Fitting a helical minibinder to a Quinella bacteriocin

The site on this bacteriocin from Quinella sp. 1Q7 posed a mixed chemical problem: an acidic loop with exposed backbone and a leucine lay beside helices bearing aromatic and aliphatic side chains. A 70-residue binder had to cover greasy surfaces while giving polar groups suitable partners. All structures and binding effects here were computed, and none was measured.

The target, possibly one domain of the full protein: MADEKFADEKLTDDELDGVVGGGTMQTIGDSNFLSNRNLIHGQAVDFLSIAFNWNNISKNVDDGWARVGVTCCTVFGSGDNKYWIGGREVSRKEAFAHVLRQQGCSESQIANFDYDGYAGAF

The starting binder: SLLKRYRKTMRQIDNAKSPEEALEIAKAYKAWSLDFLENTSPEKLRMRGENAYHKVMLQYVEKVQALKAQ

Backbone model:
């Protein structure tokens, strides 16, 4: 391969170093998490499908969170989803931990959970 | 190269005239991106490939919603 192609990627690679966040990605990840925890039903959610089905997918995610006592405000686009337990705002990571704890995971299992396996920033 | 394909795709999405056009652009990038990641060994380049995929897909999602709102 030509060194020029490698040099091009090196010169502009910082453009692609940033992790992308936002409520659309978080909602995809939450849908997969809640489905994996048997809290919602539905077809697999990805970027292609969510673009045309946001209202249904976001409502299903909100409803799934509500089943475990988490109020979620799903946000379309780059703004972050918001989560509450008992009126107290919590992080997305705390919302995940809340589910895992309810389902019998130890604090060690919660700490070692593969959060990065789910789309969206924590 | 990853960056050339990424930038081309971002321009194509920006110029899409319908949700269906944007969808086809995103589908083509997804296929290319999966093949790229499957055939790329260096971890840093794979990370950048994943970041690019997410950036392209977010642009696509936003473009579809914007076109539907018109």
């Amino acid at each position: 391969m030509a060194d020029e192609k490698f040099a091009d990627e090196k010169l502009t690679d910082d453009e692609l170093d940033g992790v992308v966040g936002g409520g659309t990605m978080q909602t995809i990840g939450d849908s997969n998490f809640l489905s994996n925890r048997n809290l919602i039903h539905g077809q697999a959610v990805d970027f292609l499908s969510i673009a045309f089905n946001w209202n249904n997918i976001s409502k299903n995610v909100d409803d799934g969170w509500a089943r475990v006592g988490v109020t979620c405000c799903t946000v379309f686009g780059s703004g972050d989803n918001k989560y509450w337990i008992g009126g107290r705002e919590v992080s997305r990571k705390e919302a995940f931990a809340h589910v895992l704890r309810q389902q019998g995971c130890s604090e060690s299992q919660i700490a070692n959970f593969d959060y990065d396996g789910y789309a969206g920033a924590f | 190269s990853l960056l050339k394909r990424y930038r081309k795709t971002m321009r194509q999405i920006d110029n899409a005239k319908s949700p269906e056009e944007a969808l086809e652009i995103a589908k083509a990038y997804k296929a290319w991106s999966l093949d790229f990641l499957e055939n790329t060994s260096p971890e840093k380049l794979r990370m950048r490939g994943e970041n690019a995929y997410h950036k392209v897909m977010l642009q696509y999602v936003e473009k579809v919603q914007a076109l539907k709102a018109q």

Binder helix 1 lay against target L16, helix 2 against target L48 and F52, and helix 3 ran from the acidic loop to target F76. Each candidate carried swaps in the binder and was compared with the parent, the best design up to that point.

With E50->R and Y60->F, the first candidate was predicted to outperform the starting parent, and replaced it. Both swaps lay in helix 3, where position 50 had no steady contact either way. F60 gave up tyrosine's hydrogen bond to the target L48 backbone but still packed on target L48 and A51. Binder M47 gained target D17, and binder Y53 gained target F47 and F122. Phenylalanine may have suited this greasy patch, or arginine the acidic target, but their effects were not separated.

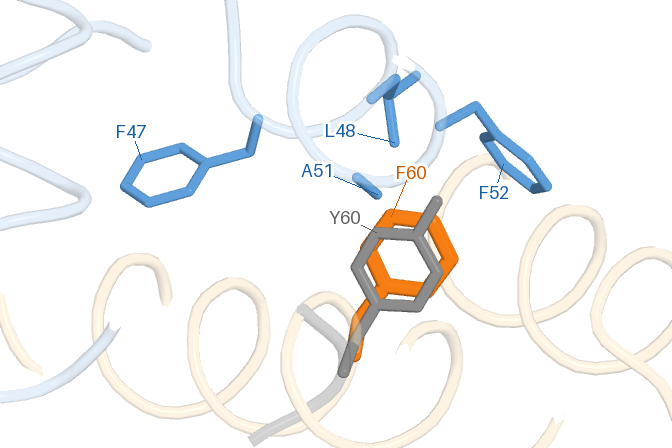
Y60->F beside target F47, L48, A51 and F52, with the old side chain gray, the new one orange and the target blue. Here and below, any dashes link polar atoms that lie close in one sampled model; the text counts only contacts that most of the models share.

L3->I was computed to be neutral for binding and was not kept. Both isomers packed from helix 1 onto target L16, suggesting some latitude in shape here.

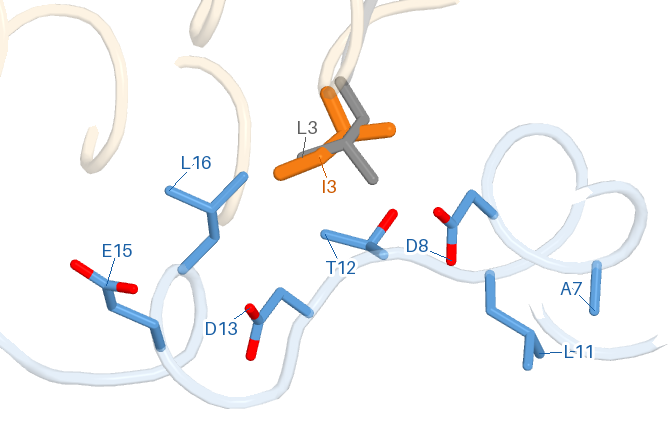
L3->I with nearby target residues, including L11, E15 and L16.

The binder with Y53->E was a far weaker predicted hit than the parent. The helix 3 tyrosine had packed on target F47 and F122, whereas glutamate held no steady contact, and binder L58 also lost F47. A carboxylate was probably a poor replacement for a ring among aromatic neighbors.

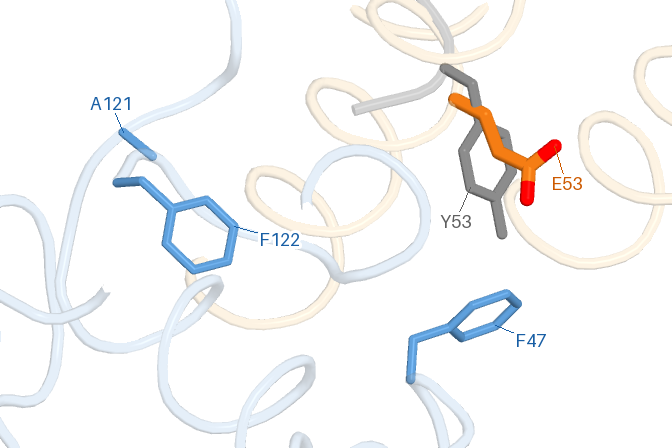
Y53->E with target F47, A121 and F122.

The helix 3 pair K55->N and K68->I roughly matched the parent in the predictions and was set aside. N55 packed on target V20 as lysine had, while I68 lost a faint touch on target F52. New packing on target I50 and W54 may have offset losses that included binder N51's hydrogen bond to the target D17 backbone.

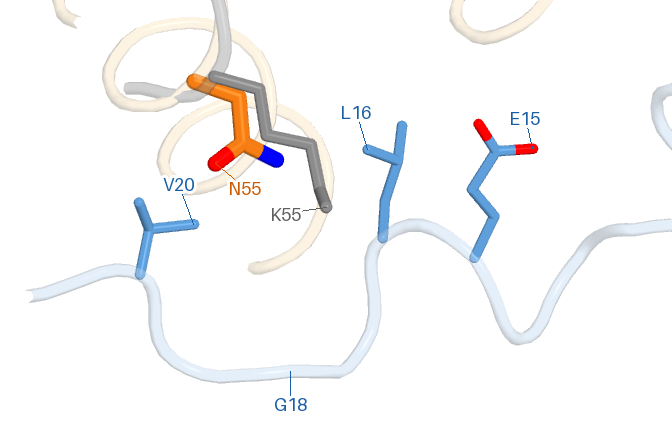
K55->N with target E15, L16, G18 and V20.

A28->E with R48->K was predicted to be strongly unfavorable for binding. In helix 3, K48 kept arginine's packing on target L16 and salt bridge to D17, and also reached target D13. Position 28 in helix 2 had no steady contact before or after. Binder M47 and Y53 each lost a contact, but the contacts did little to explain so large a drop.

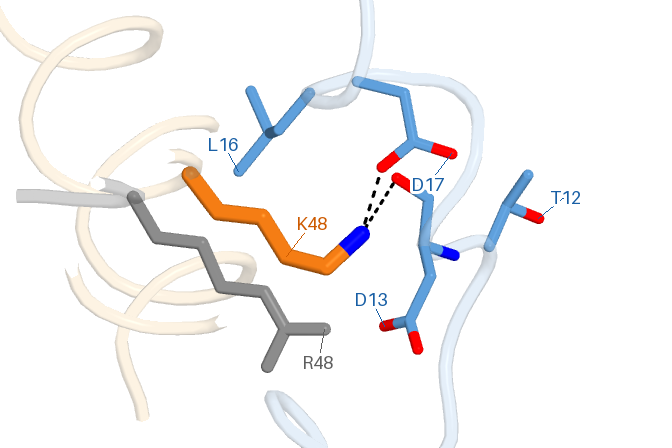
R48->K with target T12, D13, L16 and D17.

Carrying R7->Y and A52->E, the binder was a much weaker modelled hit, and its pose shifted. R7 in helix 1 had only grazed target D8 and E15, while A52 in helix 3 had packed on target L16. Neither replacement made steady contact, and binder L2 and Y6 lost L16 too. A charge at 52 may have disrupted this nonpolar cluster, though removing a cation near the acids could also have mattered.

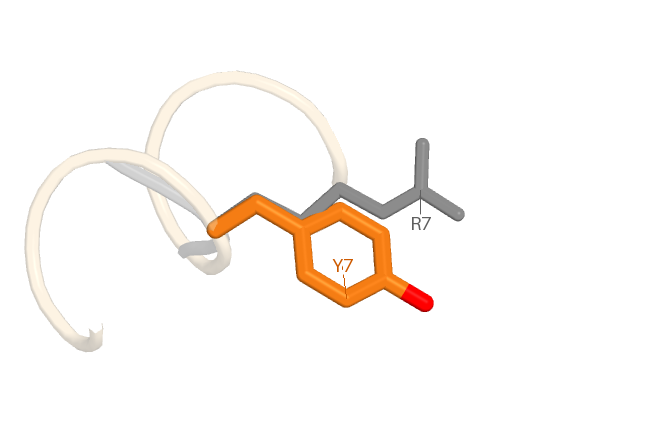
R7->Y, with the old binder laid onto the new pose and no target residue close enough to draw.

Y6->Q and R7->M, both in helix 1, were computed to underperform the parent. Glutamine lost the ring's packing on target L16, and methionine made no steady contact. Binder L2 also left L16, and binder N51 lost hydrogen bonds to the target L16 and D17 backbone. Side-chain packing plausibly held the loop in place for those bonds.

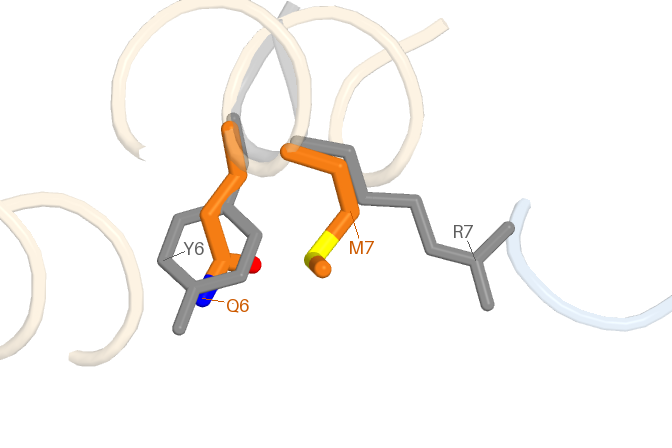
Y6->Q and R7->M, with the old binder laid onto the new pose and no target residue within drawing range.

L3->Y with A52->H was unfavorable for predicted binding. Both original residues had packed on target L16, but both rings settled on target L11 instead. Binder L2 and R48 lost L16 as well, although binder K55 gained a hydrogen bond to the target E15 backbone. The rings may have been too bulky for the space around L16.

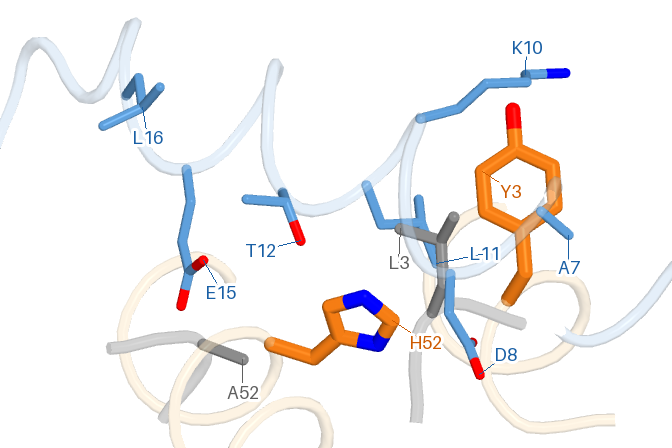
L3->Y and A52->H with target residues including L11, T12, E15 and L16.

With R48->K alone, the binder was a comparable predicted hit, and the parent stayed. Lysine retained target L16 and D17 and added a salt bridge and backbone hydrogen bond to target D13, while binder M47 lost D17. Either long cation seemed to serve, so the earlier drop probably came from A28->E or from the combination.

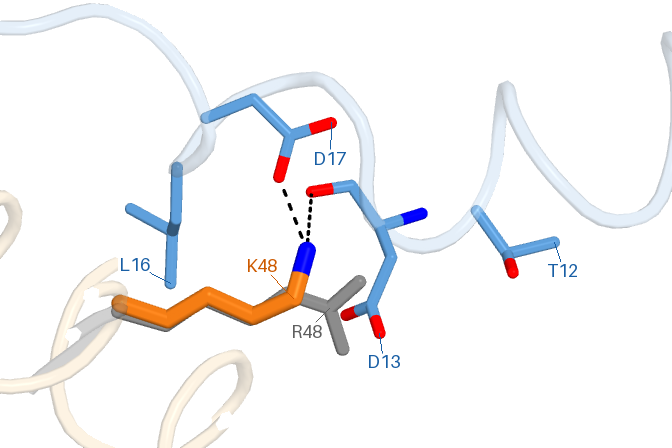
R48->K on its own, with target T12, D13, L16 and D17.

K68->L was predicted to outperform the parent and was carried forward. Near the end of helix 3, lysine had skimmed target F52, and leucine skimmed target A51. Binder Y6 gained target E15, while binder Y53 lost target F122. Leucine may have suited this nonpolar edge, but such light contacts explained little, and isoleucine had brought no gain when paired with K55->N.

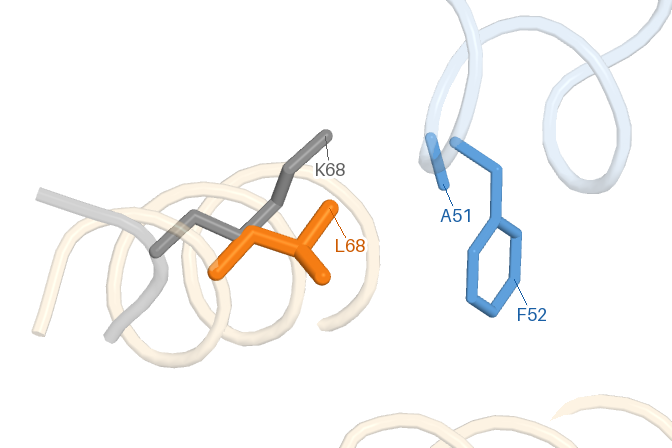
K68->L with target A51 and F52.

L23->D and A26->G in helix 2 were together highly unfavorable in the binding predictions. Leucine had packed on target F52, whereas aspartate lay on target L48, close to the like charge of target D46. The light touch at position 26 moved from target L48 to F47, and contacts along helix 3 rearranged. Charge repulsion, lost packing and glycine's weak helix preference could each have contributed.

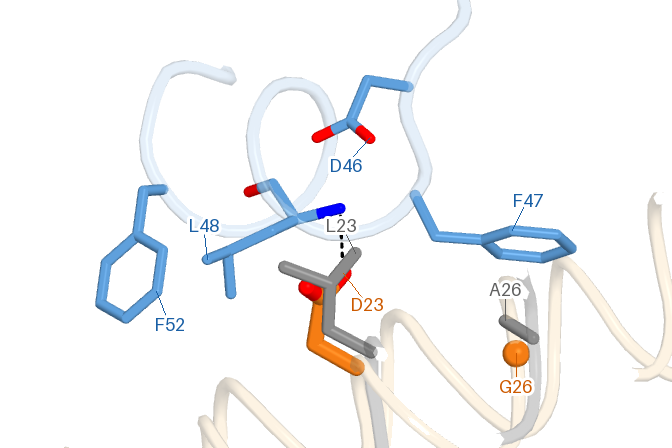
L23->D and A26->G with target D46, F47, L48 and F52.

The binder with Y6->F and H54->Y was a far weaker computed hit. Y6 had packed on target E15 and L16, and H54 in helix 3 on target V20, M25 and F47. Tyrosine may have crowded the histidine's niche, but the new complex was too uncertain to assign contacts or a cause.

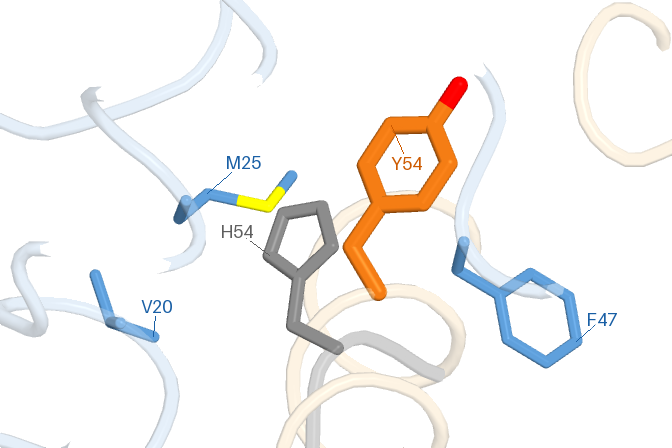
H54->Y with target V20, M25 and F47.

L58->I and E62->Y in helix 3 were predicted to underperform the parent by a wide margin. I58 kept target T24 and M25 but lost V20 and F47. Y62 retained glutamate's contact with target F76 and added packing and a backbone hydrogen bond at target G77. Isoleucine's branch near the backbone may have cost more than these additions returned, though neither swap was tried alone.

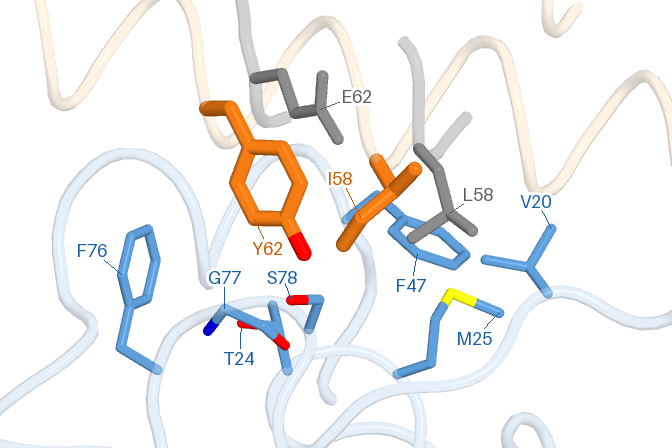
L58->I and E62->Y with target residues including V20, M25, F47, F76 and G77.

R48->T with F60->L was modelled as very unfavorable for binding, and no reliable placement on the target emerged. The swaps removed the cation that had paired with target D17 and the ring that had covered target L48 and A51. Either loss could have been responsible.

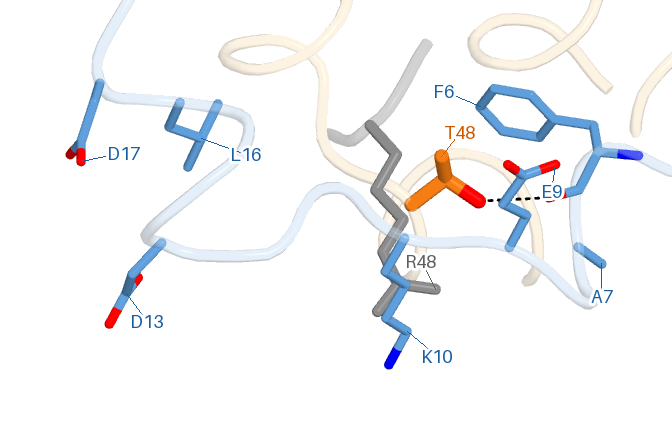
R48->T with target residues including D13, L16 and D17.

With A26->M, the binder was a much weaker predicted hit than the parent. Alanine had only brushed target L48, while methionine packed on target F47 and L48. However, binder H54 and L58 both lost F47, and L58 lost target V20. The longer side chain apparently gained its contacts at the expense of helix 3's fit.

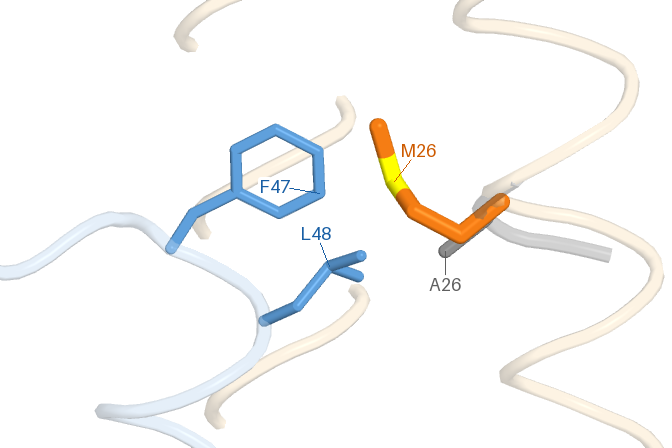
A26->M with target F47 and L48.

K4->E about matched the parent computationally and was not adopted. Lysine had made no steady contact from helix 1. Glutamate sat near the like charge of target D8, and binder Y6 lost target E15, yet this peripheral position seemed tolerant.

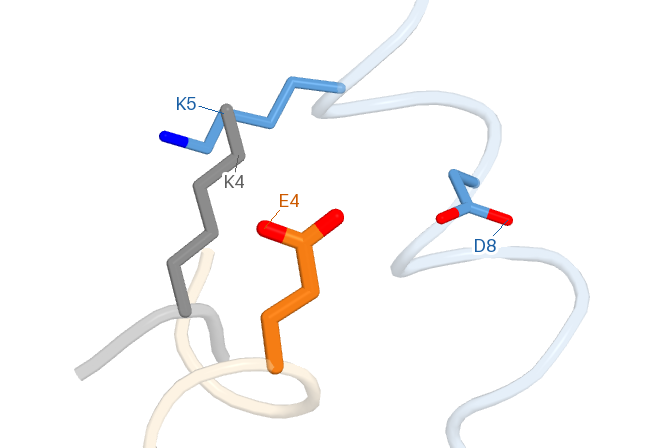
K4->E with target K5 and D8.

K30->R with L34->K in helix 2 was predicted to be favorable for binding and gave a new parent. K30 had made only glancing contact with target D46, whereas R30 packed on target L48. Position 34 had no steady contact either way. Arginine's broad side chain, or added positive charge toward an acidic target, may have helped, but the swaps were not separated.

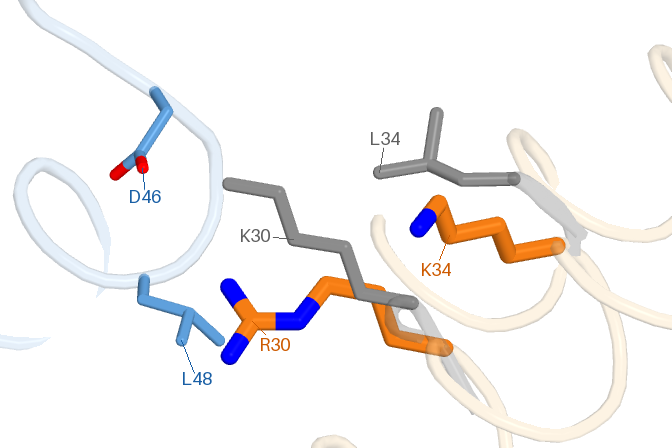
K30->R and L34->K with target D46 and L48.

That candidate was the best overall and was predicted to bind far better than the start, with a confidently modelled interface. It carried K30->R, L34->K, E50->R, Y60->F and K68->L.

Its sequence: SLLKRYRKTMRQIDNAKSPEEALEIAKAYRAWSKDFLENTSPEKLRMRGRNAYHKVMLQFVEKVQALLAQ

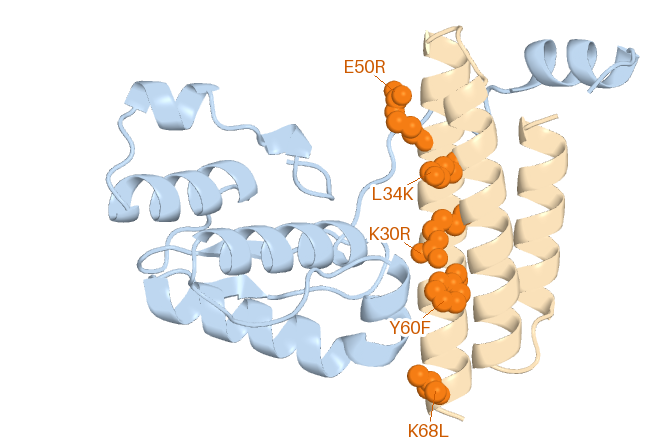
The final complex, with the target pale blue, the binder pale orange and side chains that differ from the start as orange spheres.

At the target's acidic loop, the predictions favored surrounding target L16 with aliphatic binder residues at 2 and 3, tyrosine at 6 and a small alanine at 52. They favored a long cation at binder 48 for target D17, with binder N51 bonding to the loop backbone and binder R7 facing target E15.

On the nonpolar surface, they favored keeping binder Y53, H54 and L58 around target F47, binder L23, R30 and F60 against target L48, and leucine at binder 68 near target A51 and F52. They disfavored an acid at binder 53 and bulk at 26 and, less certainly because those swaps came in pairs, acids at 23, 28 or 52 and rings at 3 or 52. Extra contacts tended to be a poor bargain when they displaced existing packing on target L16 or F47.